# Nanobody recognition of a bacterial HPt domain-containing protein

The target is a bacterial HPt domain-containing protein: MDFKHLANELGVGEDIFIELVDSWINSTGEDIVTLESVRDASDINKAVDYAHKIKGASFQLGFNEIAEVAKSVEIRARSGSIEGLAAALGELRTKRVEIMEFRKNFPTHA

The starting nanobody, numbered sequentially along its chain, is: QVQLVETGGGLVQPGGSLRLSCTASGFTIRGKIATWYRQAPGKQRELVAVIRPGDGRTNYTDSVRGRFTISRDNTKNMVYLQMNSLKPEDTAVYYCNVGFLDSWGQGTQVTVSS

In silico complex, binder last:
């Protein structure tokens, strides 16, 4: 993960970008917890809505691999299936931790 | 229905000022990061300014530093961009975004020309 490159792609300073990353970490953590409450197809709209939220936020920061995982959940949920949700949540959780570690170790200016 | 509407654009002379407004409906902006972007003809959309949800700390790209000010009014559910000392290179369609929304408004055209 290269926060310097991603900040440059957005056209912002690194200090702005890490604030966007902090916001993403918090909102995605909440959305993952909500998705964990989905037990079966009776909760399908929740899966659609929260996968959509993670997908959009991730694409905006250039976290494209994370966004694609969320997109696959959204697509399957729109088709009436939560198959693969548990595996996707595990992957999202792992990727979020990786971003948190990169953020924690990211050098600050001044 | 979630919606962002940008207003306040127009034609202005170099050195002039404009204030852009972003009205959010269908959700609250409180607690969410807010941003302004712009897109000039033939260019990719670029982030211009950001304001944090908590302490309201702001930051800007180098090209607008000292000339543009982003602000927010959580009670009115609005985000603003005060643009001073406008230059021809500021000509673009300006868009706001709040909380990483995947839906965008139509934007508001700013044209700086003599």
């Amino acid at each position: 993960m290269d926060f310097k490159h991603l900040a440059n792609e957005l056209g912002v300073g690194e200090d702005i970008f890490i604030e966007l990353v902090d916001s993403w970490i918090n909102s995605t953590g909440e959305d993952i917890v909500t998705l964990e409450s989905v037990r079966d197809a009776s909760d399908i709209n929740k899966a659609v809505d929260y996968a959509h939220k993670i997908k959009g936020a991730s694409f905006q920061l250039g976290f494209n691999e994370i966004a694609e995982v969320a997109k696959s959940v959204e697509i399957r949920a729109r088709s009436g299936s939560i198959e693969g949700l548990a595996a996707a949540l595990g992957e999202l959780r792992t990727k979020r931790v990786e971003i948190m570690e990169f953020r924690k170790n990211f050098p600050t200016h001044a | 229905q979630v919606q962002l509407v940008e207003t306040g654009g127009g034609l202005v002379q170099p050195g002039g000022s404009l204030r852009l407004s972003c009205t959010a409906s269908g959700f609250t902006i409180r607690g969410k990061i807010a941003t302004w972007y712009r897109q000039a003809p033939g260019k990719q959309r670029e982030l211009v300014a950001v304001i944090r949800p908590g302490d309201g700390r702001t930051n800007y790209t180098d090209s607008v530093r000292g000339r543009f000010t982003i602000s927010r009014d959580n009670t009115k559910n609005m985000v603003y961009l005060q643009m001073n000392s406008l230059k021809p290179e500021d000509t673009a369609v300006y868009y706001c975004n709040v909380g990483f929304l995947d839906s965008w408004g139509q934007g508001t055209q700013v044209t700086v020309s003599s």

All structures and binding outcomes here are computed predictions, not measurements.

## 1. L101E

The CDR3 swap L101E is predicted to diminish binding. Leu101 hydrogen-bonds to the target's Gln60 through its backbone, while the glutamate variant has no reliable placement. Glutamate has the same backbone, so that contact does not explain the loss. The starting nanobody remains the template, the best design so far, on which each variant is built.

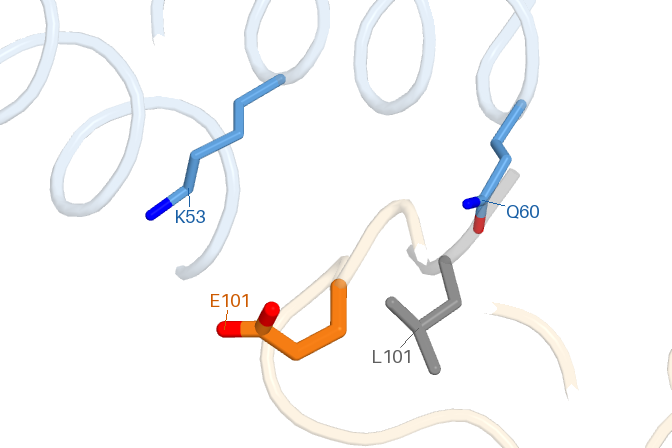
L101E near the target's Lys53 and Gln60, with the old side chain gray, the new one orange and target residues blue. The close-ups each come from a single predicted structure, whose polar contacts are dashed; the text counts only contacts that most of the models share.

## 2. I33L and N97Q

Combining I33L in CDR1 with N97Q in CDR3 is predicted to be advantageous. Ile33 rests against the target's Leu20, whereas leucine, branching farther from the backbone, also reaches Glu19 and Ser23. Asn97 only grazes the target's Gln60, but the longer glutamine hydrogen-bonds to it. In the nanobody framework, Tyr37 gains a bond to Gln60 and Leu47 meets Leu20. Either swap may be responsible, and both enter the template.

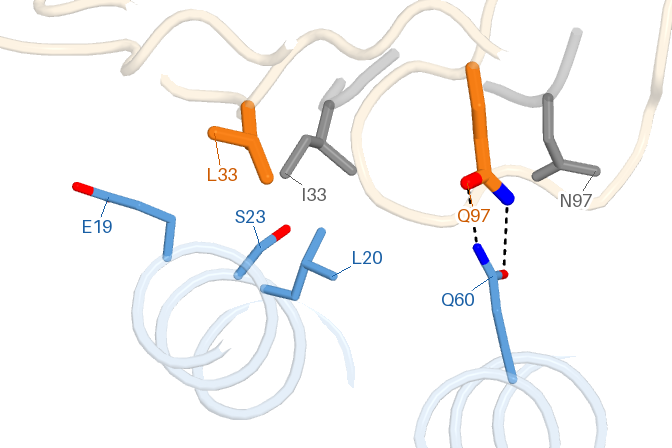
I33L and N97Q with the target's Glu19, Leu20, Ser23 and Gln60.

## 3. R52W and D102P

Predicted affinity falls sharply with R52W in CDR2 and D102P in CDR3. In the template, Arg52 lies against the target's Glu19 and forms a salt bridge with it, while Asp102 hydrogen-bonds to the target's His52. The variant cannot be placed with confidence. Tryptophan removes a charge, and proline removes a polar group and constrains the loop, so either could be at fault. Neither is kept.

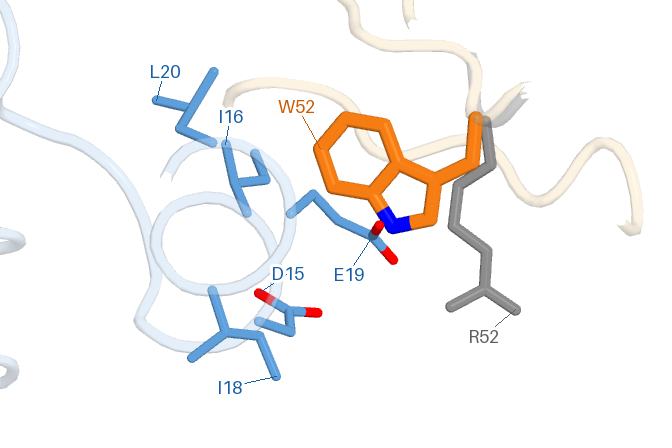
R52W laid onto the template's pose, near the target's Asp15, Ile16, Glu19 and Leu20.

## 4. L33Y and D102Q

L33Y in CDR1 together with D102Q in CDR3 gives a large predicted loss. Leu33 fits against the target's Glu19, Leu20 and Ser23, and Asp102 bonds to its His52, but the variant's position is uncertain. A tyrosine ring may crowd the helix that leucine lies along, although this pair cannot separate that from the change at 102. The template stands.

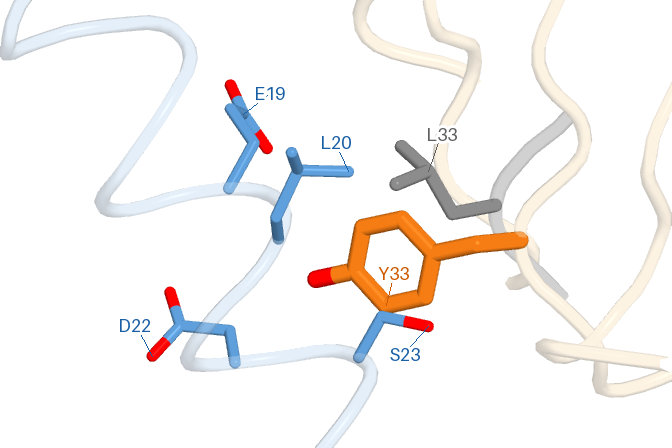
L33Y beside the target's Glu19, Leu20, Asp22 and Ser23.

## 5. N59G and F100Y

The variant carrying N59G in CDR2 and F100Y in CDR3 is predicted to bind far more weakly. Asn59 hydrogen-bonds to the target's Asp15 and touches Ile16, while Phe100 nestles among the target's Leu20, Ser23, Trp24, Ala57, Gln60 and Leu61. No dependable arrangement emerges after the swaps. Glycine gives up the side chain at 59, and tyrosine brings a hydroxyl to a largely nonpolar site. Either might be costly, and both are dropped.

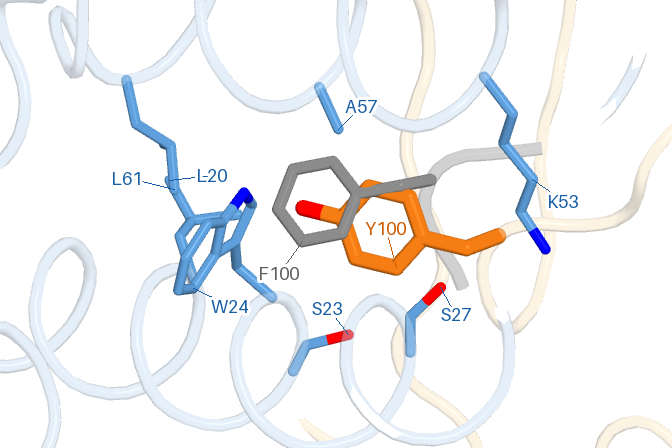
F100Y among the target's Leu20, Ser23, Trp24, Ala57 and Leu61.

## 6. R52W and P53A

Pairing R52W with P53A, both in CDR2, is predicted to boost binding. Trp52 replaces arginine's salt bridge to the target's Glu19 with a hydrogen bond, and its broad ring extends contact to Asp22 and Ser23. The nanobody's Arg57 meanwhile forms a salt bridge with Glu19.

Neither proline nor alanine at 53 touches the target consistently, though removing proline may help the loop accommodate tryptophan. The loss in variant 3 may thus reflect D102P, or the need for Ala53. Both swaps are carried forward.

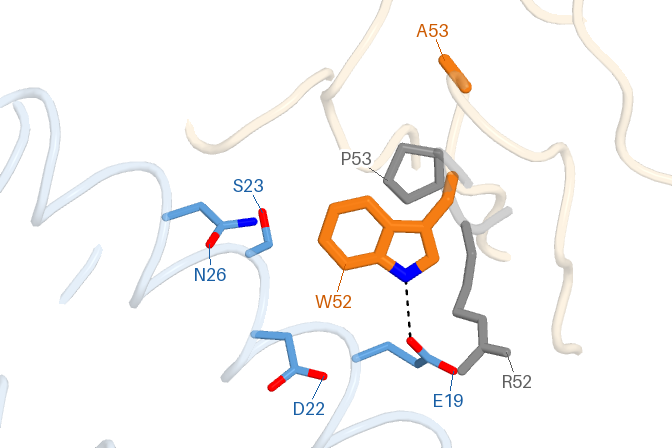
R52W and P53A with the target's Glu19, Asp22, Ser23 and Asn26.

## 7. D102Q

With D102Q alone in CDR3, predicted affinity rises. Aspartate hydrogen-bonds to the target's His52, whereas the longer, neutral glutamine lies across His52 and Gly56 and bonds to Gln60. This apparently outweighs the loss of the bond between the nanobody's Tyr37 and Gln60. It also makes L33Y the likelier culprit in variant 4, although the template has since changed. Gln102 is retained.

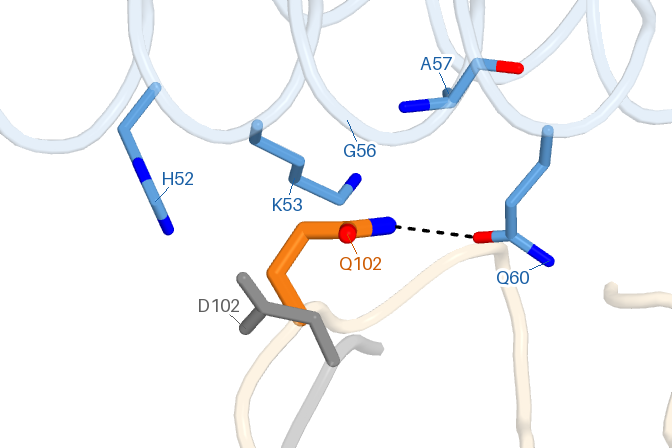
D102Q beside the target's His52, Gly56 and Gln60.

## 8. R57N and F100W

R57N in CDR2 combined with F100W in CDR3 is predicted to be severely damaging. The template's Arg57 pairs with the target's Glu19, and Phe100 occupies the site around the target's Leu20 and Trp24. The variant finds no convincing position. Asparagine cannot form a salt bridge, and tryptophan needs more room than phenylalanine, but their effects cannot be separated here. The template is unchanged.

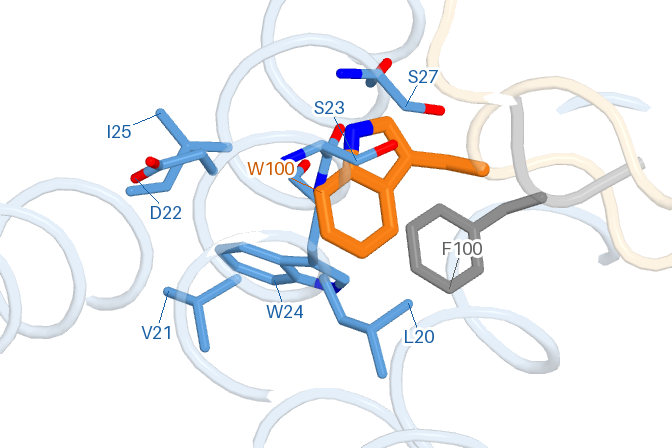
F100W superimposed on the template's pose, near the target's Leu20, Ser23, Trp24 and Ser27.

## 9. F100W and L101Y

The adjacent CDR3 swaps F100W and L101Y yield a predicted gain. Trp100 keeps all of phenylalanine's partners, extends to the target's Ser27 and hydrogen-bonds to Ser23, as its ring NH allows. Leu101 only brushes the target's Lys53, but tyrosine settles against it, plausibly because a flat ring suits lysine's long chain. The nanobody's Tyr37 recovers its bond to Gln60, while Leu33 loses contact with Glu19.

Tryptophan can therefore fit, which casts suspicion on R57N in variant 8, unless it depends on Tyr101. Both swaps join the template, with the credit undivided.

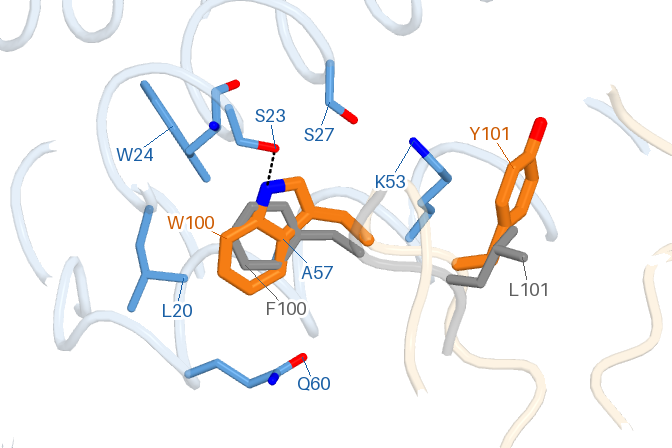
F100W and L101Y with the target's Leu20, Ser23, Trp24, Ser27 and Lys53.

## 10. N59P

The single CDR2 swap N59P is predicted to diminish binding greatly. Asn59's hydrogen bond to the target's Asp15 and its contact with Ile16 give way to an unresolved binding arrangement. Proline has no donor for that bond and may also distort the nanobody's backbone. Asparagine stays.

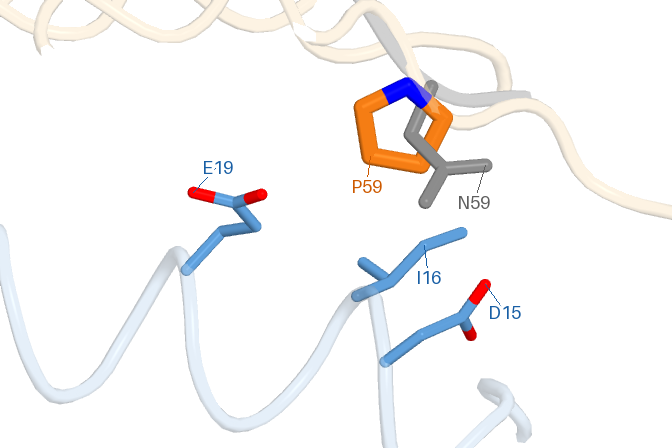
N59P overlaid on the template's pose, by the target's Asp15, Ile16 and Glu19.

## 11. L33A and Y101F

A large predicted loss follows L33A in CDR1 and Y101F in CDR3. Leu33 covers the target's Leu20 and Ser23, and Tyr101 leans on its Lys53, but the variant has no trustworthy placement. Phenylalanine preserves the ring, whereas alanine removes most of leucine's nonpolar surface. L33A is thus the more plausible cause, though a role for the tyrosine hydroxyl is not excluded. Neither is adopted.

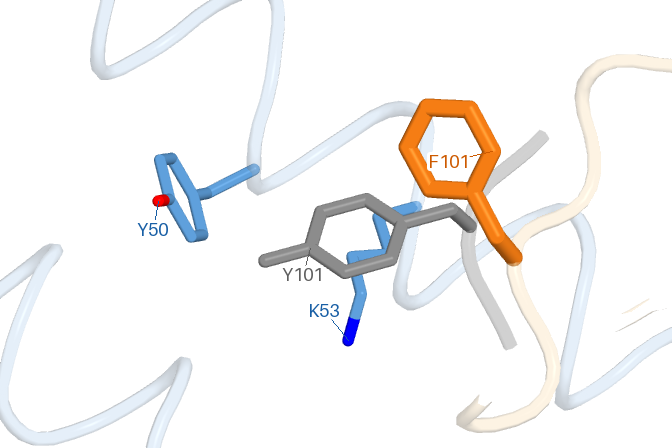
Y101F laid onto the template's pose, beside the target's Tyr50 and Lys53.

## 12. N59H and Y101L

With N59H in CDR2 and Y101L in CDR3, the nanobody is predicted to bind much more weakly. His59 still touches the target's Ile16 but lacks asparagine's bond to Asp15, and leucine makes only glancing contact with Lys53, where tyrosine lay snugly.

The whole nanobody shifts. Its Leu47 and Trp104 meet the target's Leu10 and His52, respectively, but its Leu33 leaves Leu20 and Ser23, and its Lys32 loses a salt bridge to Glu30. The new contacts seem poor compensation, and the template is kept.

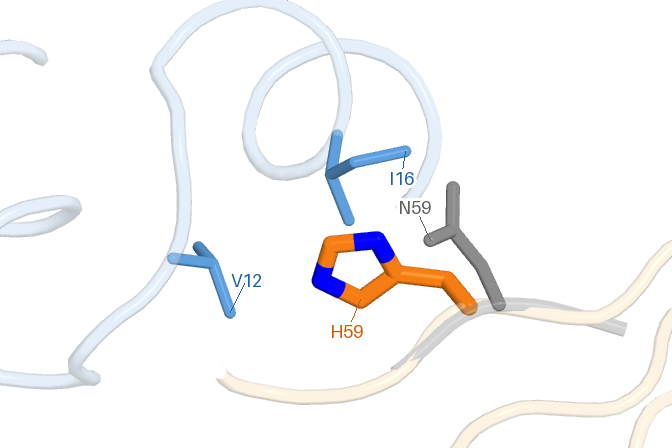
N59H near the target's Val12 and Ile16, with the old binder laid onto the new pose.

## 13. Y101L and Q102D

Restoring two starting CDR3 residues through Y101L and Q102D lowers predicted affinity. Leucine again scarcely reaches the target's Lys53. Aspartate touches and hydrogen-bonds to the target's His52, but gives up glutamine's contacts with Gly56 and Gln60. The nanobody also loses the salt bridge from Lys32 to Glu30 and the backbone bond from Gly99 to Lys53.

The loss is milder than in variant 12, which shares Y101L, suggesting that N59H added to the damage there. Tyr101 and Gln102 remain.

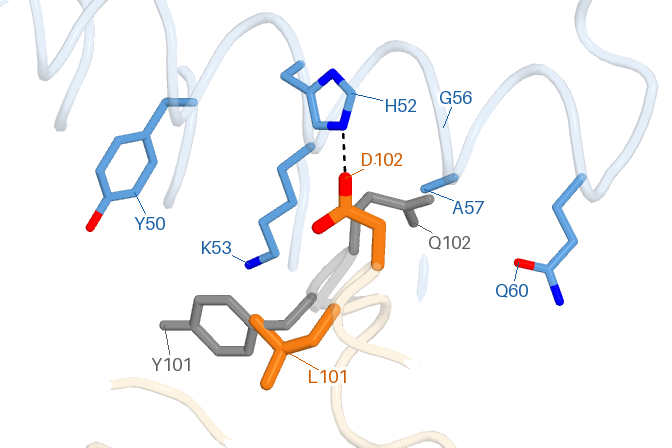
Q102D and Y101L with the target's His52, Lys53, Gly56 and Gln60.

## 14. W52L

Predicted affinity drops steeply with W52L in CDR2. Tryptophan hydrogen-bonds to the target's Glu19 and covers Asp22 and Ser23, whereas leucine merely touches Glu19. The nanobody's Lys32, Tyr37 and Leu47 also lose their links to Glu30, Gln60 and Ile16, respectively. This polar stretch of helix seems to favor a large side chain with a hydrogen-bond donor, which both arginine and tryptophan offer. Trp52 is kept.

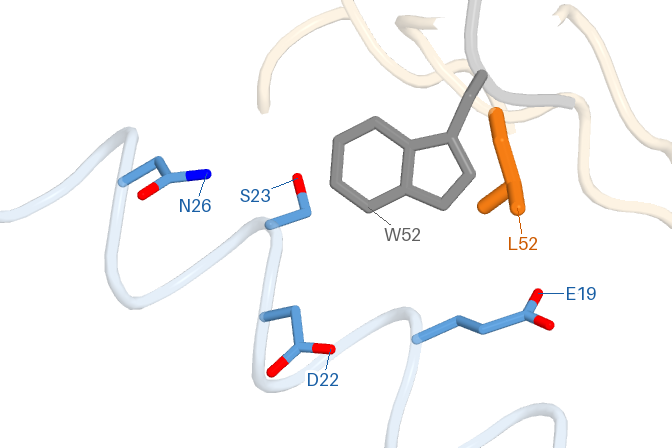
W52L against the target's Glu19, Asp22, Ser23 and Asn26.

## 15. L33S and G99A

L33S in CDR1 with G99A in CDR3 is predicted to be highly damaging. Small, polar serine makes no lasting contact where leucine met the target's Leu20 and Ser23. Ala99 lacks glycine's backbone bond to the target's Lys53 and only skims Ser27 and Lys53, perhaps because its methyl group disturbs the loop.

The nanobody moves. Its Leu47 trades the target's Ile16 for Leu10, including a bond between backbones, and its Tyr37 rests against Gln60. Its Lys32 parts from Glu30, and its Trp52 from Asp22. Either swap could drive the shift, and both are discarded.

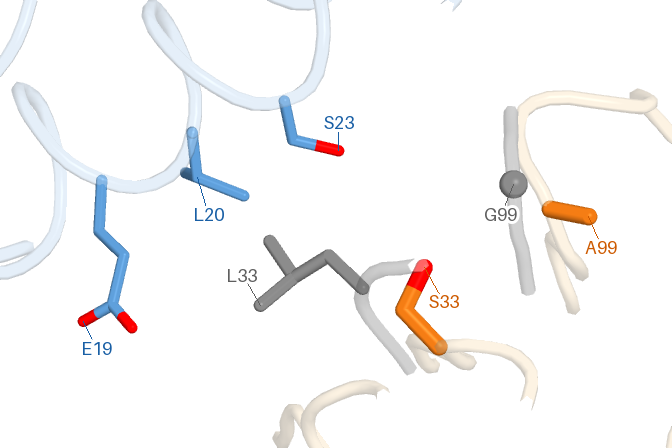
L33S and G99A, shown with the target's Glu19, Leu20 and Ser23.

## 16. Q102M

The CDR3 swap Q102M brings a large predicted loss. Gln102 spans the target's His52 and Gly56 and bonds to Gln60, while the methionine variant cannot be reliably positioned. Methionine has similar reach but no amide. Since aspartate also forms a hydrogen bond here, polarity appears to matter as well as length. The template keeps glutamine.

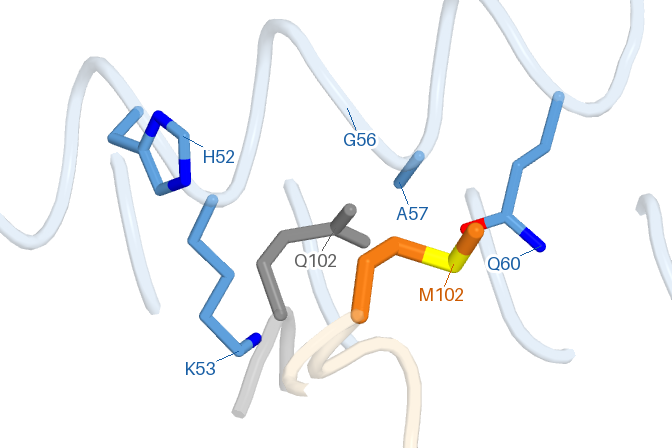
Q102M superimposed on the template's pose, near the target's His52, Gly56 and Gln60.

## What the target favors

The best design is variant 9, which carries I33L, R52W, P53A, N97Q, F100W, L101Y and D102Q. Its interface is modelled with confidence, and it is predicted to bind far more tightly than the starting nanobody.

Its sequence is: QVQLVETGGGLVQPGGSLRLSCTASGFTIRGKLATWYRQAPGKQRELVAVIWAGDGRTNYTDSVRGRFTISRDNTKNMVYLQMNSLKPEDTAVYYCQVGWYQSWGQGTQVTVSS

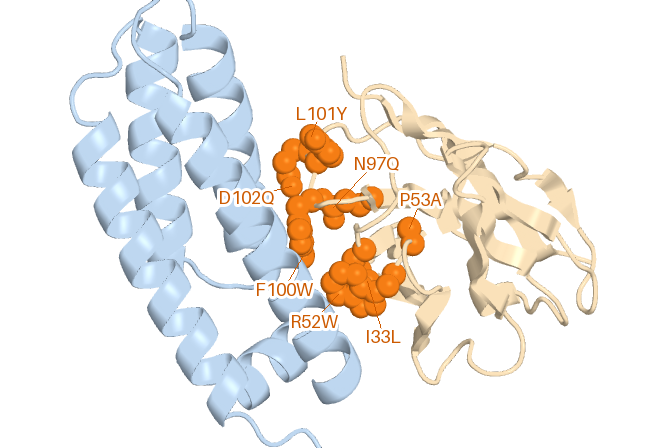
The final complex, with the target pale blue, the binder pale orange and side chains that differ from the start as orange spheres.

The predictions favor a nonpolar center with polar partners around it. The binder's Trp100 fills the site lined by the target's Leu20, Trp24, Ala57 and Leu61 and bonds to Ser23. Beside it, a medium aliphatic residue at binder position 33, preferably leucine, covers Leu20, while framework Leu47 meets Val12, Ile16 and Leu20.

The target's acidic residues favor donors and positive charges: Trp52 and Arg57 for Glu19, Asn59 for Asp15, and Lys32 for Glu30. Its Gln60 takes hydrogen bonds from the binder's Tyr37, Gln97 and Gln102, and its Lys53 suits the ring of Tyr101 and the backbone of Gly99.

Single swaps argue against glutamate at binder position 101, leucine at 52, proline at 59 and methionine at 102. With less certainty, because the evidence comes from paired swaps, the predictions also discourage shrinking or greatly enlarging residue 33, removing the charge at 57, putting glycine or histidine at 59, and adding a side chain at 99.